# Design review: a minibinder against HxsD

The binder covers the exposed edge of a beta sheet, and the largely nonpolar surface beside it, on the His-Xaa-Ser system protein HxsD from Flavobacteriaceae.

Target sequence, possibly one domain of the protein: MFNFFRKQNEIPNFSIIKNYSKKDLYFSRSKKWDWLNDKQIFLADNDSYGKIKMVTLDFWSQEMFLDANGQKTMTEYLTILINQFQKNKMEIPTDLDTFMIETLESLNNDLNAIEFSDFPIKIAPEFDNSLTEQSMKN

Starting binder, 64 residues: NPGELKQVELDLDLAMSAAELEAKFRDYFSKHYPGGSEEEFWAFLEEFAKNERVAEAAKKVLAQ

Structure prediction before any mutation:
Amino acid sequence: MFNFFRKQNEIPNFSIIKNYSKKDLYFSRSKKWDWLNDKQIFLADNDSYGKIKMVTLDFWSQEMFLDANGQKTMTEYLTILINQFQKNKMEIPTDLDTFMIETLESLNNDLNAIEFSDFPIKIAPEFDNSLTEQSMKN
Amino acid sequence: NPGELKQVELDLDLAMSAAELEAKFRDYFSKHYPGGSEEEFWAFLEEFAKNERVAEAAKKVLAQ
């Protein structure tokens, strides 16, 4: 009787990240944000009295933005993502490196929500904490 | 699941009328939650009313 356990995903050979020029850059939040509800954030542009501009993101863009603490390179972050898929017993997408790169590039180029650096960054509190946390005493 | 679009923008001005704000919230809701019901819209707006940043706008719509 063959074993009916699903074959555990081996780690794909991620070749796109290996040739990516920014693979060893750190990335950090550089835009204000807050929780809209218990599951979803928004990016905030609050540039004048009485005007509210905010952007909500798809799940993975949000998760990568929240993970952007300035203390990981893209290569290290790929390892973290791989481990999350394995921990949750999920199939590792063969294009996970491309997907991560495109998402981080979009957060940077399209939304100005993260920045890249050759060195670890300590994020300014205004970008590290949610706006609600910043308004609280303590 | 909600928000098949990668980014959904909401651009409000507190000087807008309740009707104008409602239209903005409805447009945002429809993009963020395609196929959402009227009941789901009002529940969604109640969640906005709890968020300090947008509460004033959401409450203005809820009060009409």

In the starting model, binder V8, L10, L12 and L14 form backbone hydrogen bonds with target T56, M54, I52 and G50, extending the sheet. Alongside, binder Y28 rests on target T56, while binder F48, R53 and V54 cover target L36, F42, A44, I52 and M54.

All structures and effects on binding here are a prediction model's estimates, presumably sensible but never measured. Each mutant is made from, and compared with, the best design so far, called the template.

## 1. E9->Q and H32->L

The takeaway for E9->Q with H32->L is that predicted binding improves. In the binder's first helix, L32 gives up the histidine's hydrogen bond to target Q40 and packs against target T56. On the binder's strand, Q9 only brushes target V55, where E9 sits firmly.

Elsewhere, binder L5 settles onto target Q40, D58 and F59, while binder Q7 leaves target L111 and binder Y28 loses its hydrogen bond to target T56. The new packing may outweigh the lost bonds, though this pair alone cannot show which mutation matters. Both enter the template.

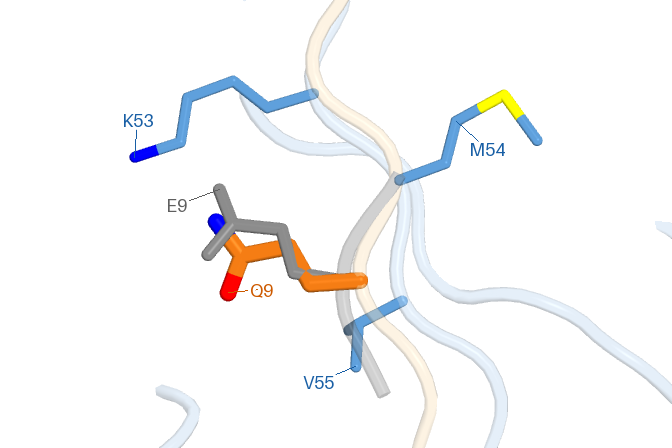
E9->Q beside target K53, M54 and V55, with the old side chain in gray, the new one in orange and target residues in blue. The close-ups each come from a single predicted structure, whose polar contacts are dashed; the text counts only contacts that most of the models share.

## 2. F44->Q and V54->T

For the F44->Q and V54->T mutant, computed binding is about level with the template. Binder F44, in the second helix, has no stable target contact, and glutamine only grazes target L36. In the following loop, T54 keeps target M54 but loses I52, and binder R53 exchanges target I52 for L131. These shifts may be minor or may offset each other. Neither mutation is kept.

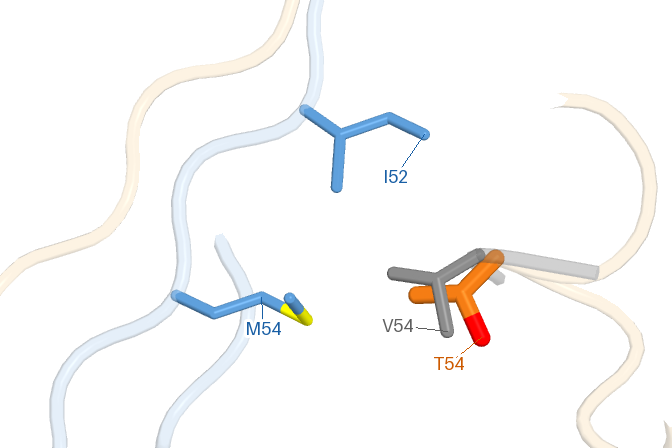
V54->T with target I52 and M54.

## 3. L14->A and R53->A

Together, L14->A and R53->A are expected to lower affinity. Just past the binder's strand, A14 retains the backbone bond to target G50 but no longer reaches target I52. Binder A53 lies against target F42, giving up the arginine's packing on target A44 and I52, its hydrogen bond to the D45 backbone and its salt bridge with D47. Binder V54 also leaves target I52, so poor coverage of that nonpolar side chain is a plausible cause. The template stays.

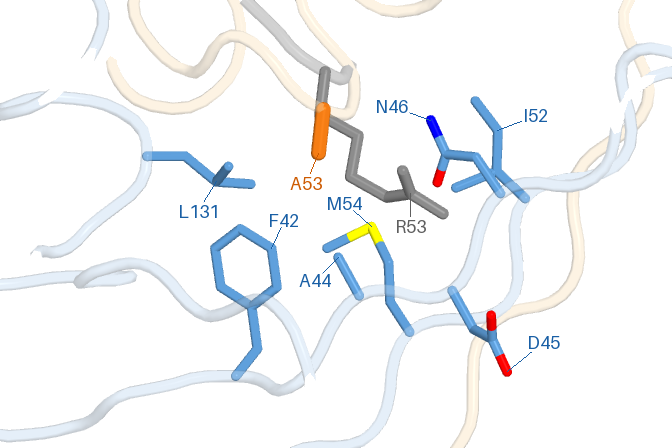
R53->A among target F42, A44, D45, N46 and I52.

## 4. R53->A

With R53->A alone, affinity is predicted to increase. The arginine's contacts again disappear, but the alanine packs against target F42 and its backbone hydrogen-bonds to target N46. A small side chain may let this loop sit closer to the aromatic ring, without the cost of ordering a long, charged one.

R53->A joins the template. The comparison also points to L14->A as the liability in mutant 3, probably because leucine covers target I52.

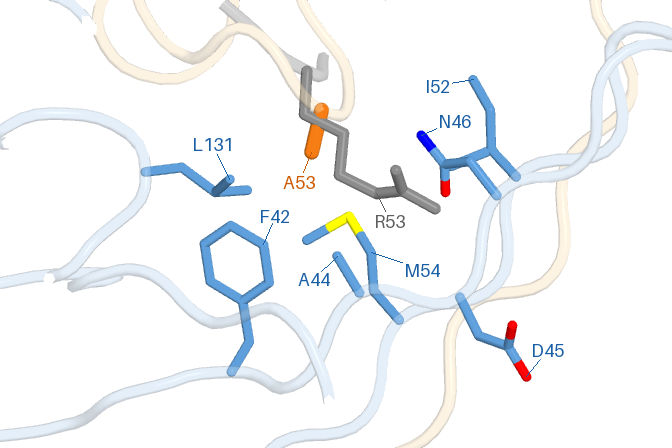
R53->A with target F42, A44, D45, N46 and I52 around it.

## 5. Y33->S

The modelled outcome of Y33->S is a loss of binding. Binder Y33, in the loop after the first helix, hydrogen-bonds to target N37, whereas serine makes no lasting contact. Serine also carries a hydroxyl, but is presumably too short to deliver it across the gap. The template keeps its tyrosine.

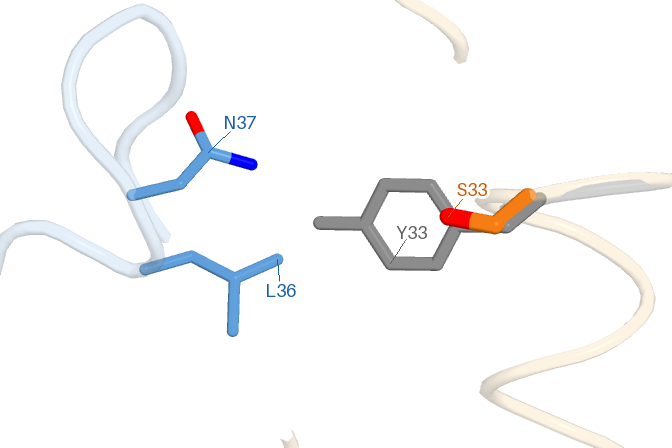
Y33->S near target L36 and N37.

## 6. L5->R and F48->L

Here the mutations are L5->R and F48->L, and predicted binding holds. In the binder's N-terminal loop, R5 preserves the leucine's packing on target Q40, D58 and F59 and adds a hydrogen bond to target Q62. In the second helix, L48 only skims target L36 and M54, which the larger phenylalanine covers.

Binder Y28 gains contacts with target M54 and T56, while binder K6 loses its backbone bonds to target Q40 and T56. Gains and losses may cancel, and the template is unchanged.

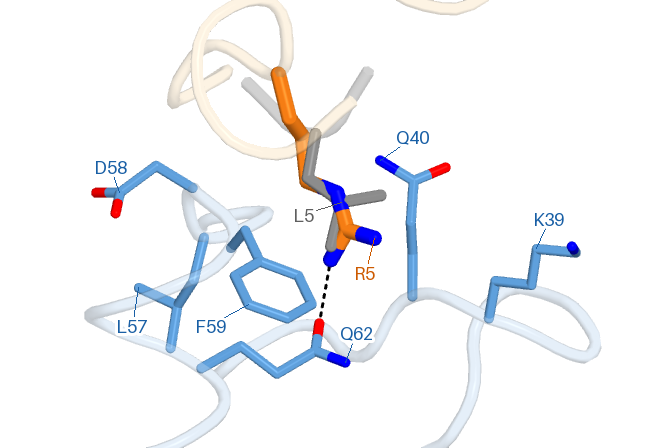
L5->R beside target Q40, D58, F59 and Q62.

## 7. L5->P

The verdict on L5->P is that predicted binding deteriorates. Proline keeps none of the leucine's contacts with target Q40, D58 and F59, and neighbouring binder K6 loses its backbone bonds to target Q40 and T56. Those bonds also vanish in mutant 6 at no net cost, so the likelier problem is the missing packing at position 5, perhaps compounded by proline's restricted backbone. The mutation is dropped.

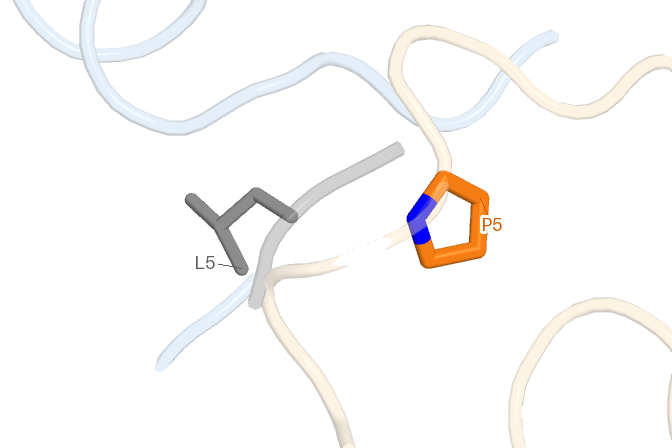
L5->P, with the old binder laid onto the new pose and no target residue near enough to draw.

## 8. L5->R and Q7->F

For L5->R with Q7->F, the computed result is binding on a par with the template. Binder R5 now lies against target E102 and T103, hydrogen-bonding to the latter. Binder F7 keeps target V55 and trades T56 for the nonpolar L57 and L111, suitable partners for an aromatic ring. However, binder K6 and V8 lose hydrogen bonds to target T56, and K6 also releases target Q40. The loop seems to find a different but equivalent arrangement, and neither mutation is retained.

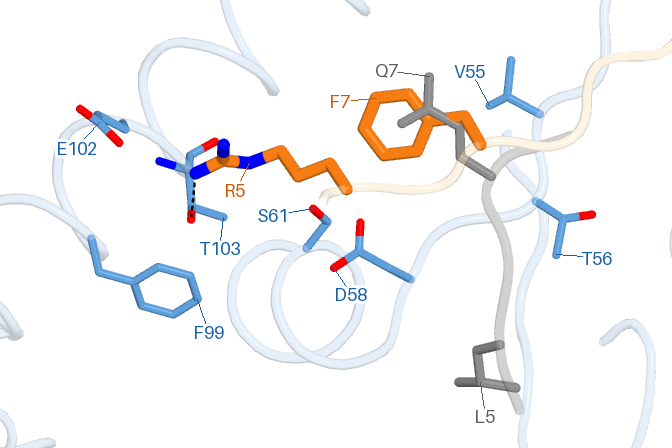
L5->R and Q7->F near target V55, T56, E102 and T103, with the old binder laid onto the new pose.

## 9. P2->E and L5->P

P2->E and L5->P in the binder are expected to reduce affinity. Binder P2 has only a glancing contact with target K39, and glutamate has no persistent one. Proline at position 5 again abandons target Q40, D58 and F59. Since L5->P is unfavorable alone, it could account for this result without any contribution from E2. The template stands.

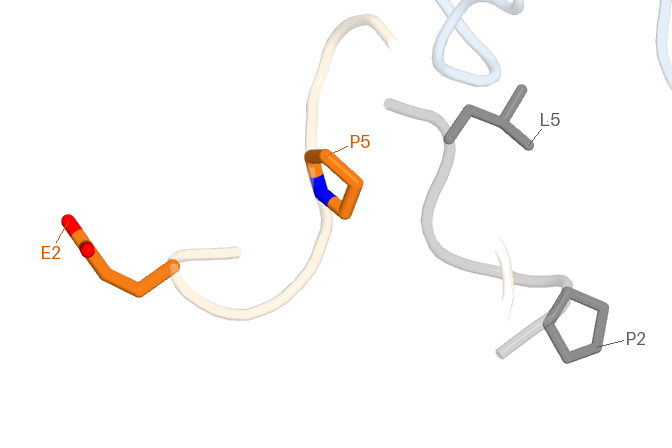
L5->P and P2->E, with the old binder laid onto the new pose and no target residue within drawing range.

## 10. L12->Y and N51->Y

Given L12->Y and N51->Y, affinity is predicted to fall sharply, and the binder adopts a different pose. Binder L12 pairs with the backbone of target I52 and packs on its side chain, whereas Y12 does neither. Binder position 51 leaves target D34 and F42 for L36, M54 and T56. A bulky tyrosine may disrupt the strand pairing, or Y51 may draw its loop to another site; the pair does not distinguish these. Both are discarded.

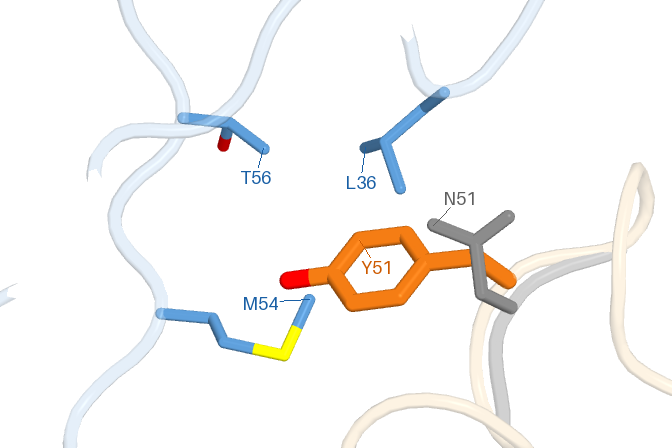
N51->Y with target L36, M54 and T56, the old binder laid onto the new pose.

## 11. N51->K and E52->P

The predicted outcome of N51->K with E52->P is a large gain in binding. Binder K51 replaces the asparagine's hydrogen bond to target D34 with one to the W35 backbone, and packs against target L36 as well as F42. Binder P52 rests on L131 and T132 in a target helix, where E52 makes no stable contact.

Lysine's long aliphatic stem plausibly suits this nonpolar patch, while proline may both supply a compact packing surface and stiffen the loop. The credit cannot be divided, and both enter the template.

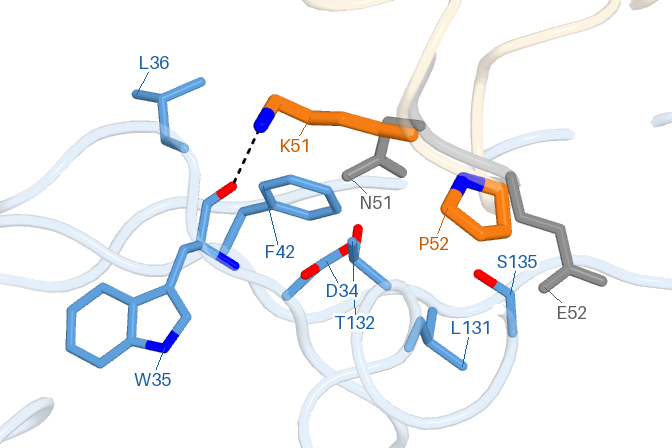
N51->K and E52->P among target D34, W35, L36, F42, L131 and T132.

## 12. K6->H and P52->L

The pair under review is K6->H and P52->L, and modelled binding worsens greatly. Binder H6 keeps a backbone bond to target T56 but not to Q40. Binder L52 touches target S135 instead of L131 and T132, and binder L12 stops packing on target I52. Losing proline's fit and rigidity is a reasonable explanation, although the histidine may contribute. Neither is carried forward.

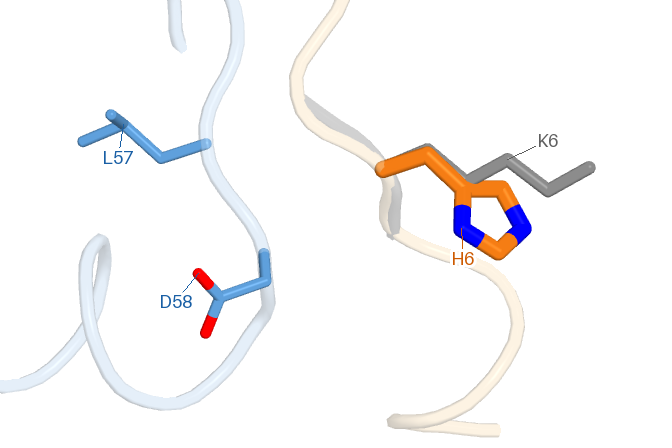
K6->H next to target L57 and D58.

## 13. D11->Y and P52->Y

The takeaway for D11->Y with P52->Y is a steep decline in predicted binding. On the binder's strand, Y11 packs against target K53, which the aspartate scarcely reaches. Binder Y52 keeps target L131 but exchanges T132 for S135, and binder Q9 and F48 gain packing on target V55 and F42, respectively.

The contacts alone do not explain so large a loss. Removal of P52 is shared with mutant 12, suggesting that loop shape matters. The template is retained.

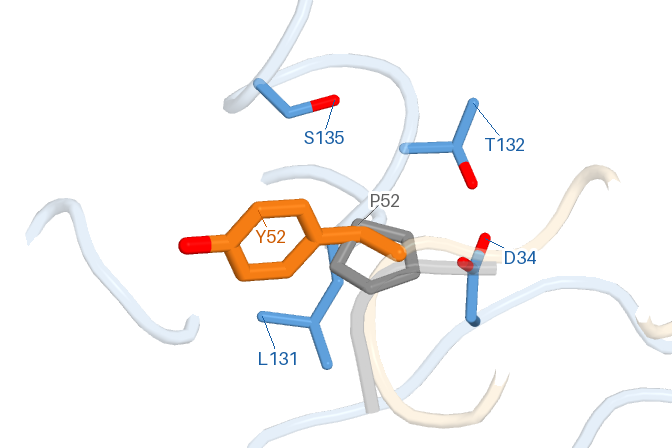
P52->Y beside target D34, L131, T132 and S135.

## 14. P2->E and Q9->E

For the P2->E and Q9->E mutant, computed binding roughly matches the template. Binder P2 rests on target F59 in this template, and glutamate loses that contact. Binder E9, the starting residue, packs more closely on target V55 than glutamine does. Both changes appear peripheral, though compensation is possible. Neither is adopted.

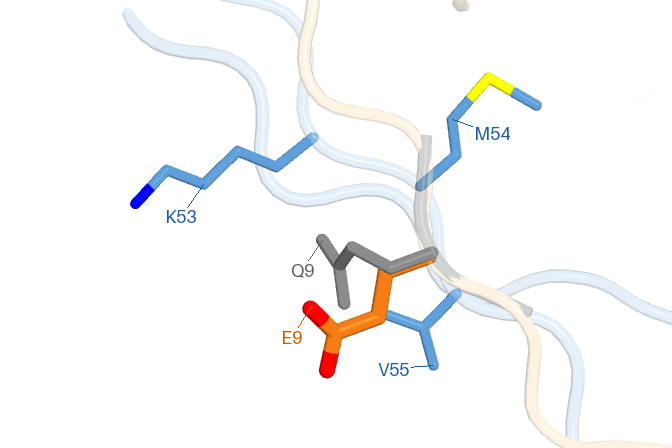
Q9->E alongside target K53, M54 and V55.

## 15. P2->F and L5->R

P2->F and L5->R are expected to leave affinity about where it is. Binder F2 moves from the proline's site on target F59 to a nonpolar patch of target W60, P93, L96 and F99. Binder R5 keeps target D58, leaves Q40 and F59, and hydrogen-bonds to target T103 and the F99 backbone. Binder K6 meanwhile loses its backbone bonds to target Q40 and T56. The N-terminus again seems to swap one set of contacts for another, and the template stays.

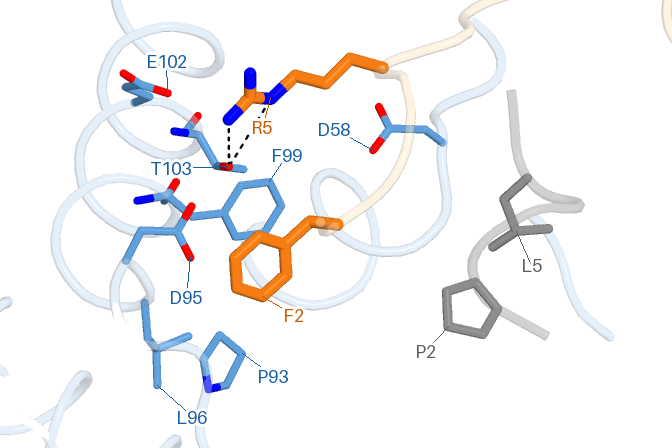
L5->R and P2->F near target D58, P93, L96, F99 and T103, with the old binder laid onto the new pose.

## 16. K51->M and P52->Q

With K51->M and P52->Q, affinity is predicted to drop steeply. The mutant cannot be placed reliably on the target, so its contacts are unknown. Methionine lacks lysine's amino group, a possible donor to the target W35 backbone, and glutamine lacks the rigid ring that sits on target L131 and T132. Either loss could unsettle the loop. The template keeps K51 and P52.

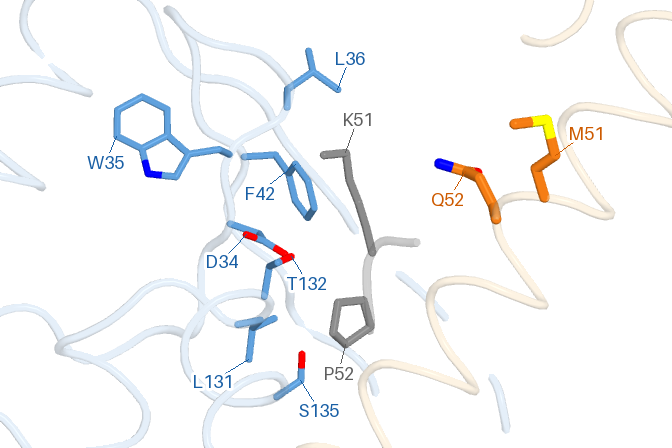
K51->M and P52->Q laid onto the earlier design's pose, near target W35, L36, F42, L131 and T132.

## 17. L12->K

The computed outcome of L12->K is a large loss of binding, and no dependable pose emerges. In the template, binder L12 engages both the backbone and the side chain of target I52. Lysine would presumably bring a charge into this nonpolar contact and might also disturb the binder's own packing. This single mutation isolates position 12 as sensitive, consistent with mutant 10. Leucine stays.

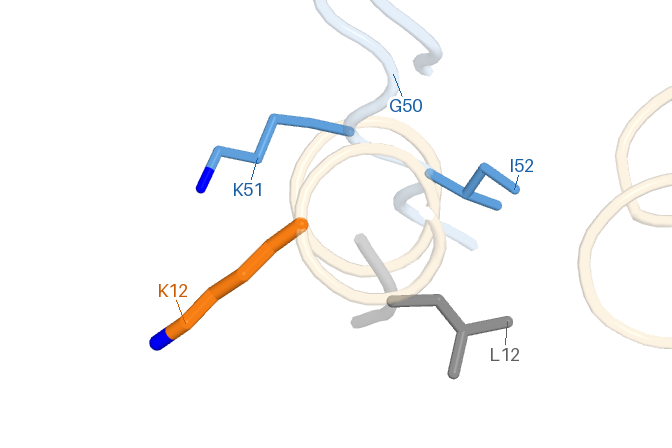
L12->K laid onto the earlier design's pose, beside target G50, K51 and I52.

## 18. Q9->E

Here Q9->E is examined alone, and predicted binding holds steady. Binder E9 packs on target V55, whereas Q9 lightly touches target K53, M54 and V55. The site seems indifferent to the choice of amide or acid. That suggests H32->L drives the gain in mutant 1, although the surrounding design differs. The template keeps Q9.

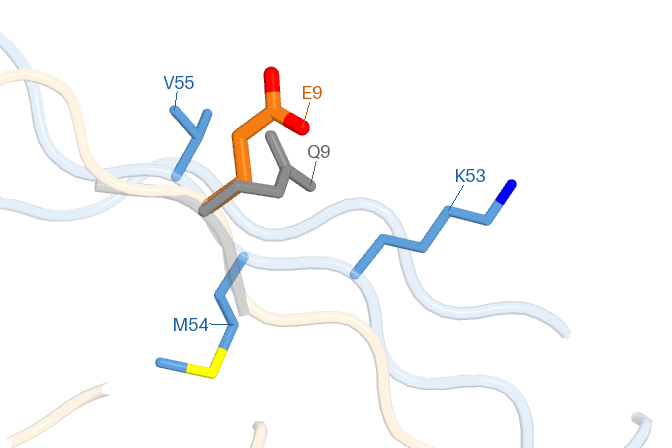
Q9->E with target K53, M54 and V55.

## The best design and what the target favors

The best design is mutant 11, which carries E9->Q, H32->L, N51->K, E52->P and R53->A. Its predicted binding is far better than that of the start, and its interface is modelled with confidence.

Final sequence: NPGELKQVQLDLDLAMSAAELEAKFRDYFSKLYPGGSEEEFWAFLEEFAKKPAVAEAAKKVLAQ

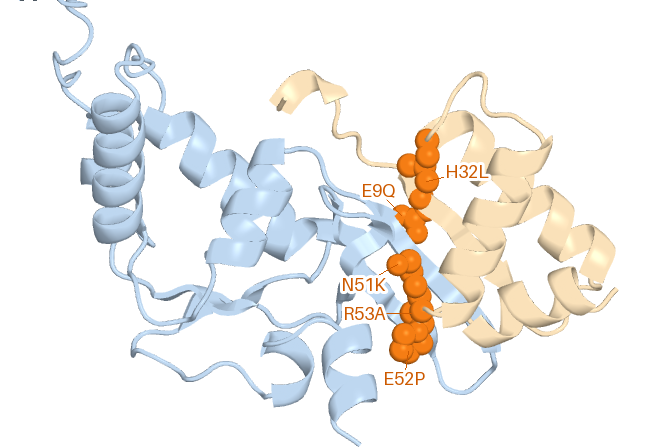
The whole final complex, with the target in pale blue, the binder in pale orange and side chains that differ from the start as orange spheres.

The predictions favor a binder that pairs with the target's sheet edge from G50 to T56, using nonpolar residues at binder positions 8, 10, 12 and 14. Leucine is preferred at 12 and 14, where it covers target I52. Lysine at 12 and alanine at 14 are disfavored, and tyrosine at 12 is suspect.

They also favor a closely fitted loop at binder positions 51 to 53: lysine reaching target W35, L36 and F42, proline against target L131 and T132, and a small alanine on target F42. Every mutant that removes this proline is predicted to bind far worse, although each carries a second mutation. Nearby, binder Y33 appears to need its reach to target N37, and leucine is probably preferable to histidine at binder position 32, which lies on target L36 in the final model.

At the binder's N-terminus, the predictions favor a side chain at position 5 that stays on the target, such as leucine or, in the combinations tried, arginine, and they argue against proline. Binder positions 2, 7 and 9 tolerate the changes tried without net benefit, so the predicted priority is to preserve the paired strand and the compact loop beside it.